# Side-chain swaps in a minibinder against an archaeal glycine cleavage H protein

The starting design was an 85-residue minibinder that rested its second and third helices against the target, a probable glycine cleavage system H protein from an Altiarchaeota archaeon. All structures and binding outcomes here were computed, not measured.

Target sequence: MKMELPKNLRYNEYVWVKVEGKKATLGMTDYGLQQIKEIVFIELPKVGQSVRKGEEFTVLESVKWSGRISSPISGKVIEVHEELFDDPSTINRDPYGEGWICRIELSDSNELKELMDYGKATKWVEENL

Starting binder sequence: SVDEELAIAAAAKNETLDYFRRNNPGDRKVRKIRANLIRFYRHIVESYRTGEKTPAQVRRLIRLFVGLLRRTKRKNPGLRLVYLQ

Modelled complex:
Amino acid sequence: MKMELPKNLRYNEYVWVKVEGKKATLGMTDYGLQQIKEIVFIELPKVGQSVRKGEEFTVLESVKWSGRISSPISGKVIEVHEELFDDPSTINRDPYGEGWICRIELSDSNELKELMDYGKATKWVEENL
Amino acid sequence: SVDEELAIAAAAKNETLDYFRRNNPGDRKVRKIRANLIRFYRHIVESYRTGEKTPAQVRRLIRLFVGLLRRTKRKNPGLRLVYLQ
């Protein structure tokens, strides 16, 4: 398959996670974004906010979809990409780079085991999308 | 009513777009901000006109949009302040 997923990330359907020590960067997958289309508004989490796995960390409005995105991991928000507020379609243009949403200090690294690695995510996309 | 709220939002949108045009003409970031404001406003109007969203959902979107207008002006008070040294 010619889907170019970054190899160093963990995945579910809508969210990618980059782990660097105790920090995790969260953003949206390109294949998840294919389903919701262009984002026109994002409600960003706040620095200092605690998030549990399964808890919503951001609210999105797109031209096709309104909804909330659940965090696949637990931790404390330590950084937020504030510039997305003015130009949320950055997420669509560069989902794995400039489209990052927030960084979380992990509280339970075992939760990462439920996310797909590059190989599993590539296969999942081929079989389900 | 939703019609009255949309009229107020449209006026606020036009004022905000005019503010950016006067203060930061041609700036790439300003163009992206303006494009997003226009897209979001159009989305709200379409959602209301087609009945795709309930009046309560539309009012929520209007509140988010007005908040966006206010915050984006505060965060971008003149991207090119060169005349002020």

Binder helix 2 laid N36 and F40 over the target strand carrying V40 and F41, while its R39 paired with target E38 and its H43 met target E61, S62 and V63. Binder helix 3 reached target F41 through L64, and F85 through L68 and R71. Each mutant was built from and compared with the best design so far, called the reference.

## N36->D

N36->D scored far below the starting design. In helix 2, N36 had hydrogen-bonded to the backbone of target V40 and nestled against V40 and P88. The mutant could not be placed reliably on the target, so its contacts were unknown. Aspartate lacks the amide's hydrogen-bond donor and brings negative charge to an acidic surface, and either could have mattered.

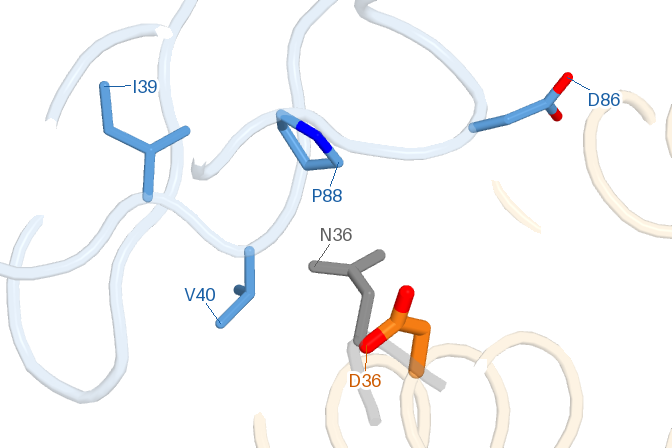
Binder swap N36->D near target V40, D86 and P88, with the old side chain in gray, the new one in orange and target residues in blue. These views use one predicted model apiece and draw its polar contacts as dashes; the text follows the consensus of the predictions, so the two can differ.

## L68->M

L68->M was predicted to improve binding and became the reference. Leucine in helix 3 had touched target F85, whereas methionine reached F41 as well. Its longer, flexible side chain may have fitted these aromatic rings better, although binder T72 and N76 lost their hydrogen bonds to target D86.

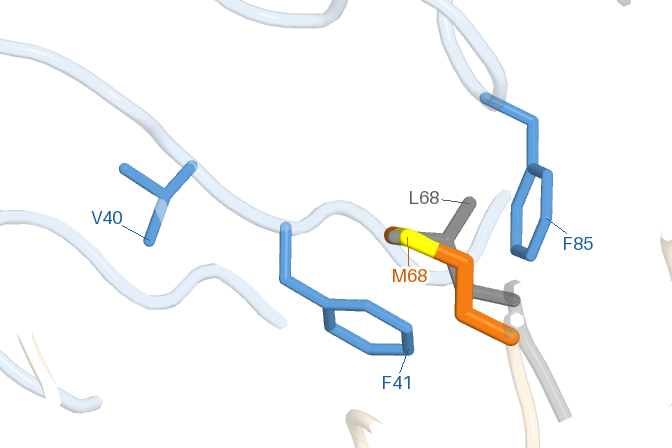
Binder swap L68->M with target V40, F41 and F85.

## N24->K + L64->R

N24->K + L64->R was predicted to bind more tightly, and both swaps were carried forward. Loop position 24 had no lasting contact with the target either way. In helix 3, R64 leaned on target F41 as leucine had. Elsewhere, binder R71 gained a salt bridge to target D86, K53 a hydrogen bond to S66 and K32 a contact with R93, while M68 left F41. Extra positive charge plausibly suited the acidic target, but neither swap could be credited alone.

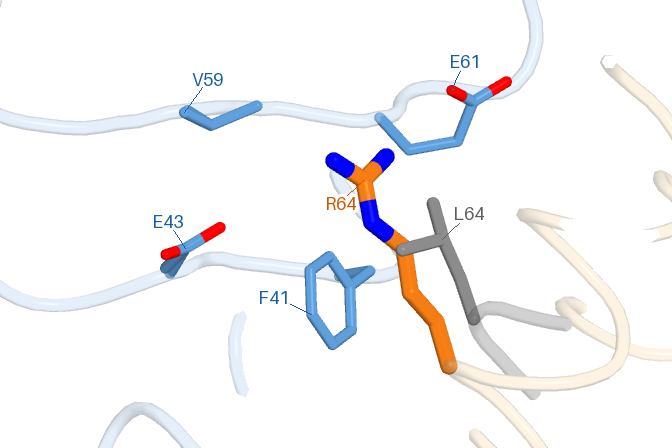
Binder swap L64->R with target F41, E43, V59 and E61.

## M68->L

The reversal M68->L was expected to reduce affinity, so methionine stayed. Both side chains touched target F85, leaving the difference unexplained by contacts. Methionine had now been favored in two backgrounds, even when it did not reach F41.

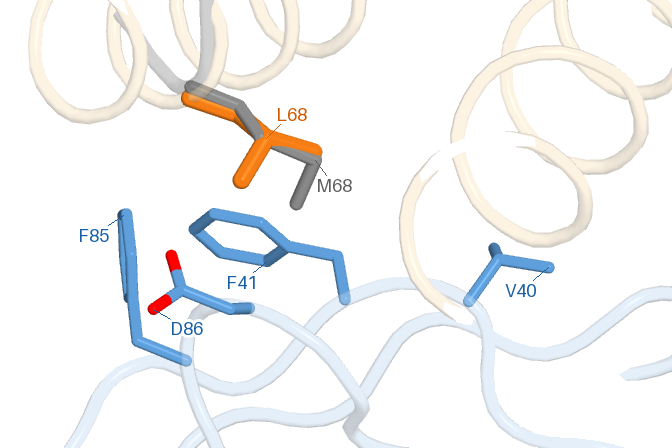
Binder swap M68->L with target V40, F41, F85 and D86.

## K32->R

Predicted binding was stronger with K32->R, which became the new reference. Both residues lay against target D87 and R93 from helix 2, close to the like charge of R93. The contacts showed no clear cause, though arginine's broad, flat guanidinium group may have sat better against that pair.

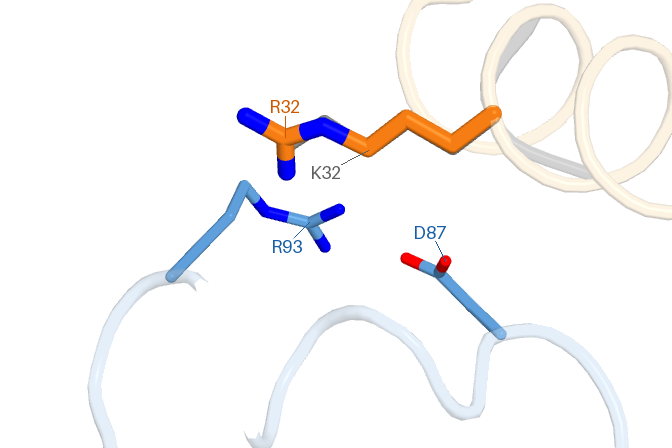
Binder swap K32->R beside target D87 and R93.

## R64->Q

R64->Q scored below the reference and was dropped. Glutamine kept the contact with target F41 and removed a positive charge near target R68. Any relief from repulsion was apparently outweighed, perhaps because arginine suited the aromatic ring and the nearby acidic E43 and E61.

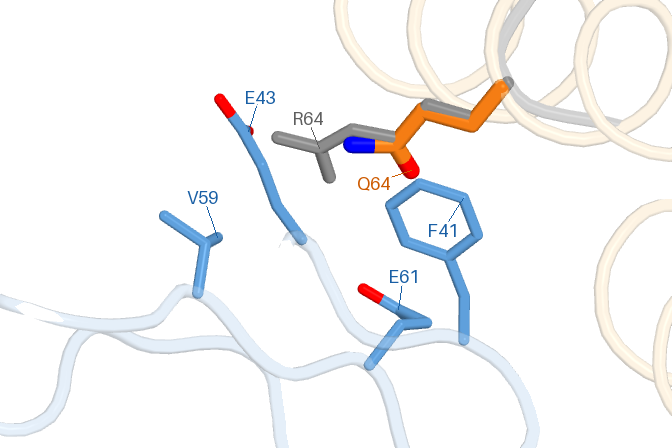
Binder swap R64->Q with target F41, E43, V59 and E61.

## H43->W

H43->W was predicted to bind far more weakly. Histidine had hydrogen-bonded to target E61 and the S62 backbone while touching E61 and V63. Tryptophan instead lay against V40, S62 and V63 and bonded to the V63 backbone. Binder K53 lost its links to target E61 and S66, and new salt bridges from R64 to E43 and E61 did not compensate. The larger ring seemed to disrupt a closely fitted polar network.

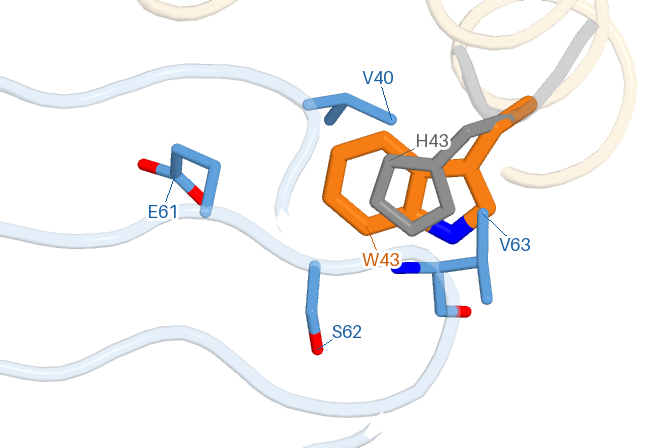
Binder swap H43->W among target V40, E61, S62 and V63.

## H43->Q

H43->Q was also predicted to impair binding severely. Glutamine retained only the hydrogen bond to the target S62 backbone. Binder K53 again let go of target E61 and S66, while R64 paired with E61. Since glutamine is not bulky, size alone could not explain both mutants, and the site appeared to need histidine's combination of a compact ring and hydrogen-bonding nitrogens.

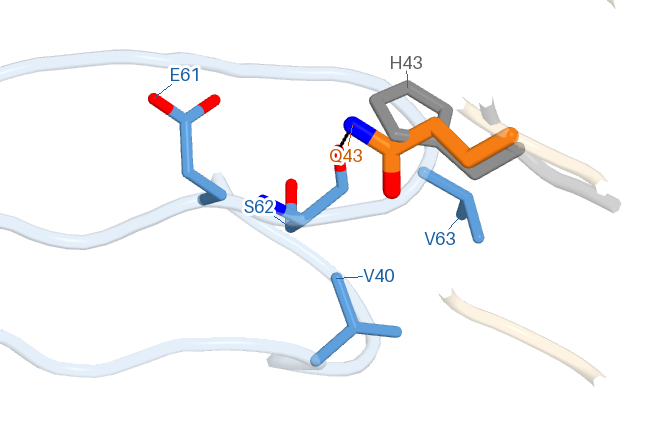
Binder swap H43->Q among target V40, E61, S62 and V63.

## R32->T + R71->E

R32->T + R71->E scored far below the reference. T32 hydrogen-bonded to target D87 and still touched R93. In helix 3, E71 stayed against target F85 but gave up arginine's salt bridge to D86 and hydrogen bond to the E82 backbone. Binder M68 also shifted from F85 to F41. A carboxylate facing this acidic helix was a likely liability, although the two swaps were not separated.

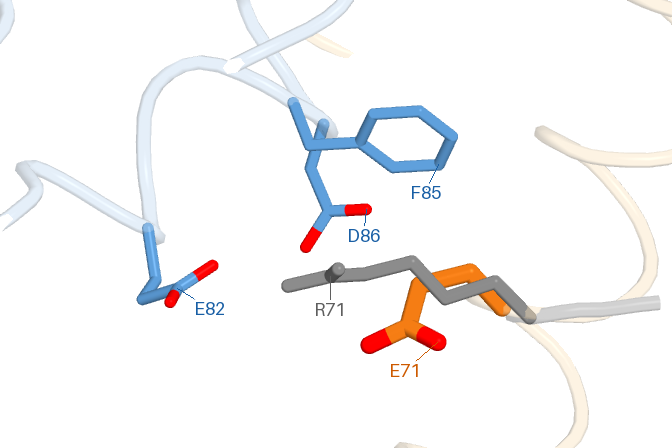
Binder swap R71->E with target E82, F85 and D86.

## L61->I

Predicted binding was weaker with L61->I. This helix 3 position still touched target E61, but binder H43 no longer rested against that glutamate and K53 lost its salt bridge to it, while F40 and R64 gained contact with it. Isoleucine's branching near the backbone may have disturbed the arrangement around E61.

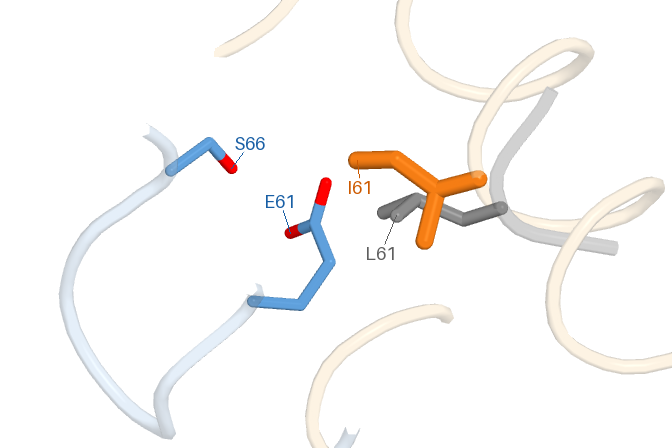
Binder swap L61->I near target E61 and S66.

## L61->A

L61->A was expected to reduce affinity as well. Alanine fell short of target E61, which binder F40 and R64 again engaged. The hydrogen bond from binder K53 to target S66 and the salt bridge from R71 to D86 disappeared. Together with isoleucine, this suggested that both leucine's reach and its shape mattered.

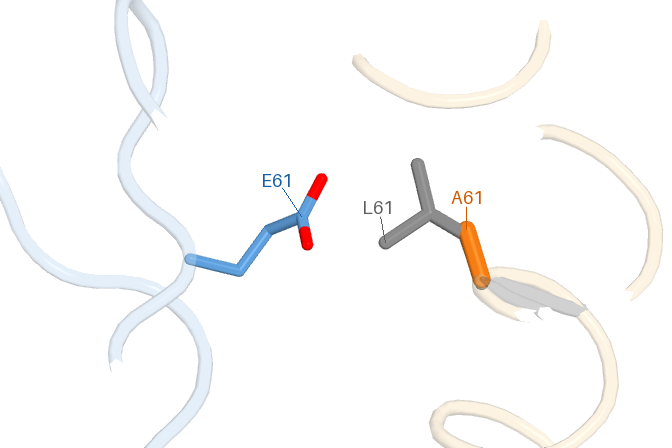
Binder swap L61->A opposite target E61.

## R71->N

R71->N scored about level with the reference, which kept arginine. Asparagine stayed against target F85 and replaced the salt bridge to D86 with a hydrogen bond, giving up the bond to the E82 backbone. A neutral hydrogen-bond donor therefore seemed sufficient here.

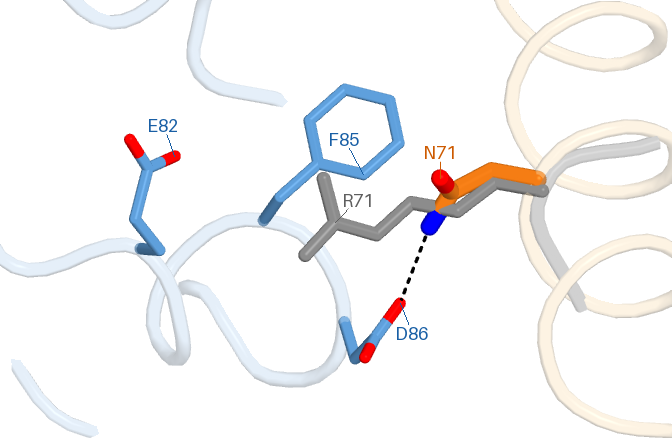
Binder swap R71->N with target E82, F85 and D86.

## K75->V

K75->V was predicted to impair binding. In the reference, K75 of helix 3 had formed a salt bridge with target D86. Valine, short and uncharged, did not engage the target, and binder R71 lost its bond to the E82 backbone. The missing charge pair was the simplest explanation.

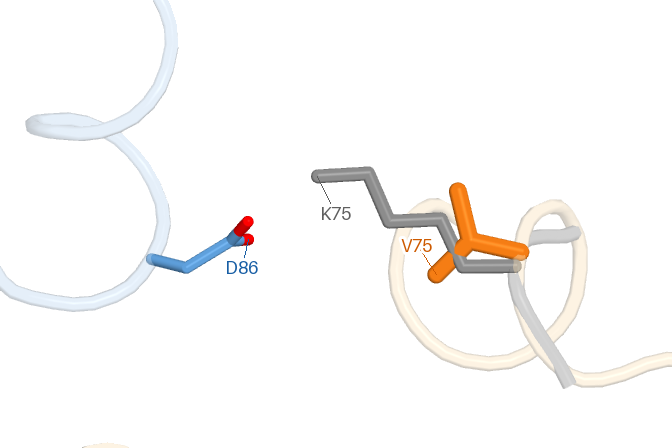
Binder swap K75->V opposite target D86.

## F40->Y + R71->E

F40->Y + R71->E was predicted to bind much more weakly. Tyrosine in helix 2 covered target V40 and F41 as phenylalanine had, while E71 kept F85 but again lost the links to E82 and D86. Both mutants containing E71 had fared much worse than the one with neutral N71, pointing to charge repulsion. A cost from the tyrosine hydroxyl could not be excluded.

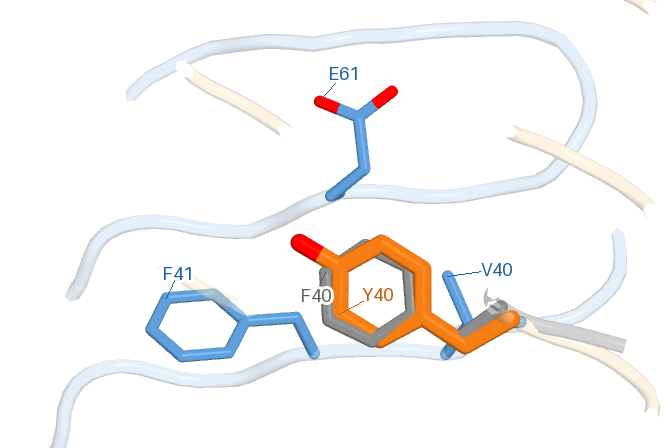
Binder swap F40->Y with target V40, F41 and E61.

## K29->E

K29->E scored far below the reference. K29 in helix 2 had formed a salt bridge with target E83, and glutamate made no persistent contact. Binder R64 gained target E61 and M68 gained F41, to no avail. The charge reversal probably turned attraction to the target's acidic helix into repulsion.

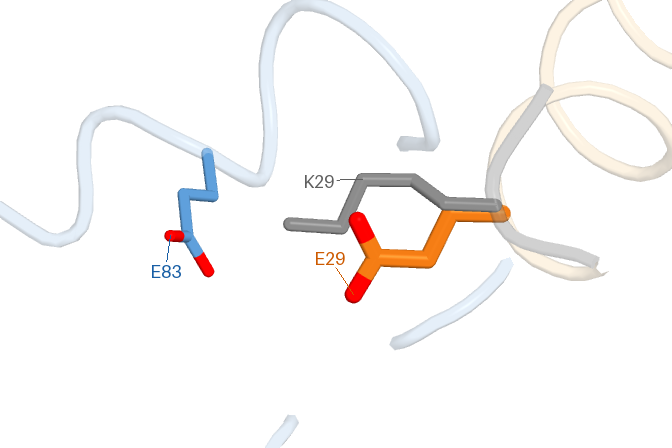
Binder swap K29->E opposite target E83.

## R32->L + R64->L

R32->L + R64->L was expected to reduce affinity and was not kept. L32 touched target D87 but no longer R93, and L64 remained on F41. Binder N36 stopped resting on target V40, and H43 and K53 lost contacts with E61, which paired with binder R60 instead. Removing positive charge may have hurt, but each swap's share was unclear.

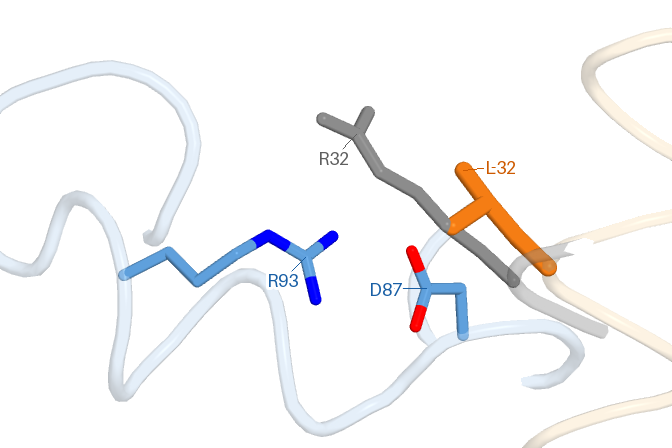
Binder swap R32->L beside target D87 and R93.

## The final design and what the target favors

The best design carried N24->K + K32->R + L64->R + L68->M. It scored far above the start, and its interface was predicted with confidence.

Final binder sequence: SVDEELAIAAAAKNETLDYFRRNKPGDRKVRRIRANLIRFYRHIVESYRTGEKTPAQVRRLIRRFVGMLRRTKRKNPGLRLVYLQ

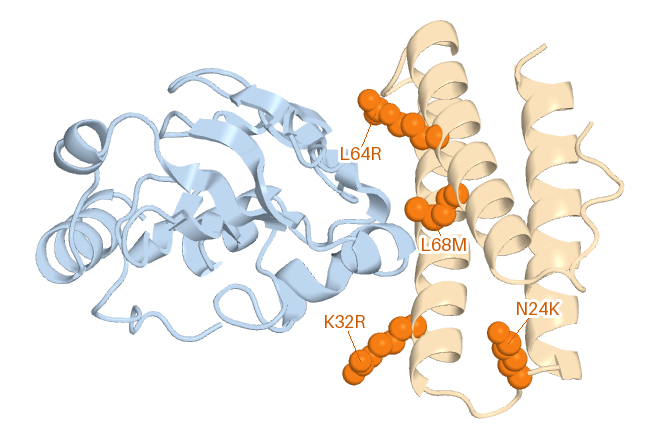
The final complex, with the target in pale blue, the binder in pale orange and side chains that differ from the start as orange spheres.

The predictions favored a nonpolar center surrounded by hydrogen-bond donors and positive charge. At the center, binder F40 covered target V40 and F41, and methionine was preferred to leucine at binder position 68, against F85. Binder N36 supplied an amide for the V40 backbone. Around target E61, the favored arrangement was a histidine at binder position 43 and a leucine at 61, with K53 providing a salt bridge.

Along the target's acidic helix, the predictions favored lysines at binder positions 29 and 75, facing E83 and D86, and either arginine or asparagine at 71. Arginine was preferred to lysine at binder position 32 and to glutamine at 64, despite nearby target arginines. Binder R39 paired with target E38 but was never varied.

The clearest things to avoid were acidic side chains at binder positions 29 and 36, and probably 71, and replacement of H43 with tryptophan or glutamine. New contacts were a poor guide on their own: a salt bridge from binder R64 to target E61 appeared repeatedly in mutants predicted to bind more weakly.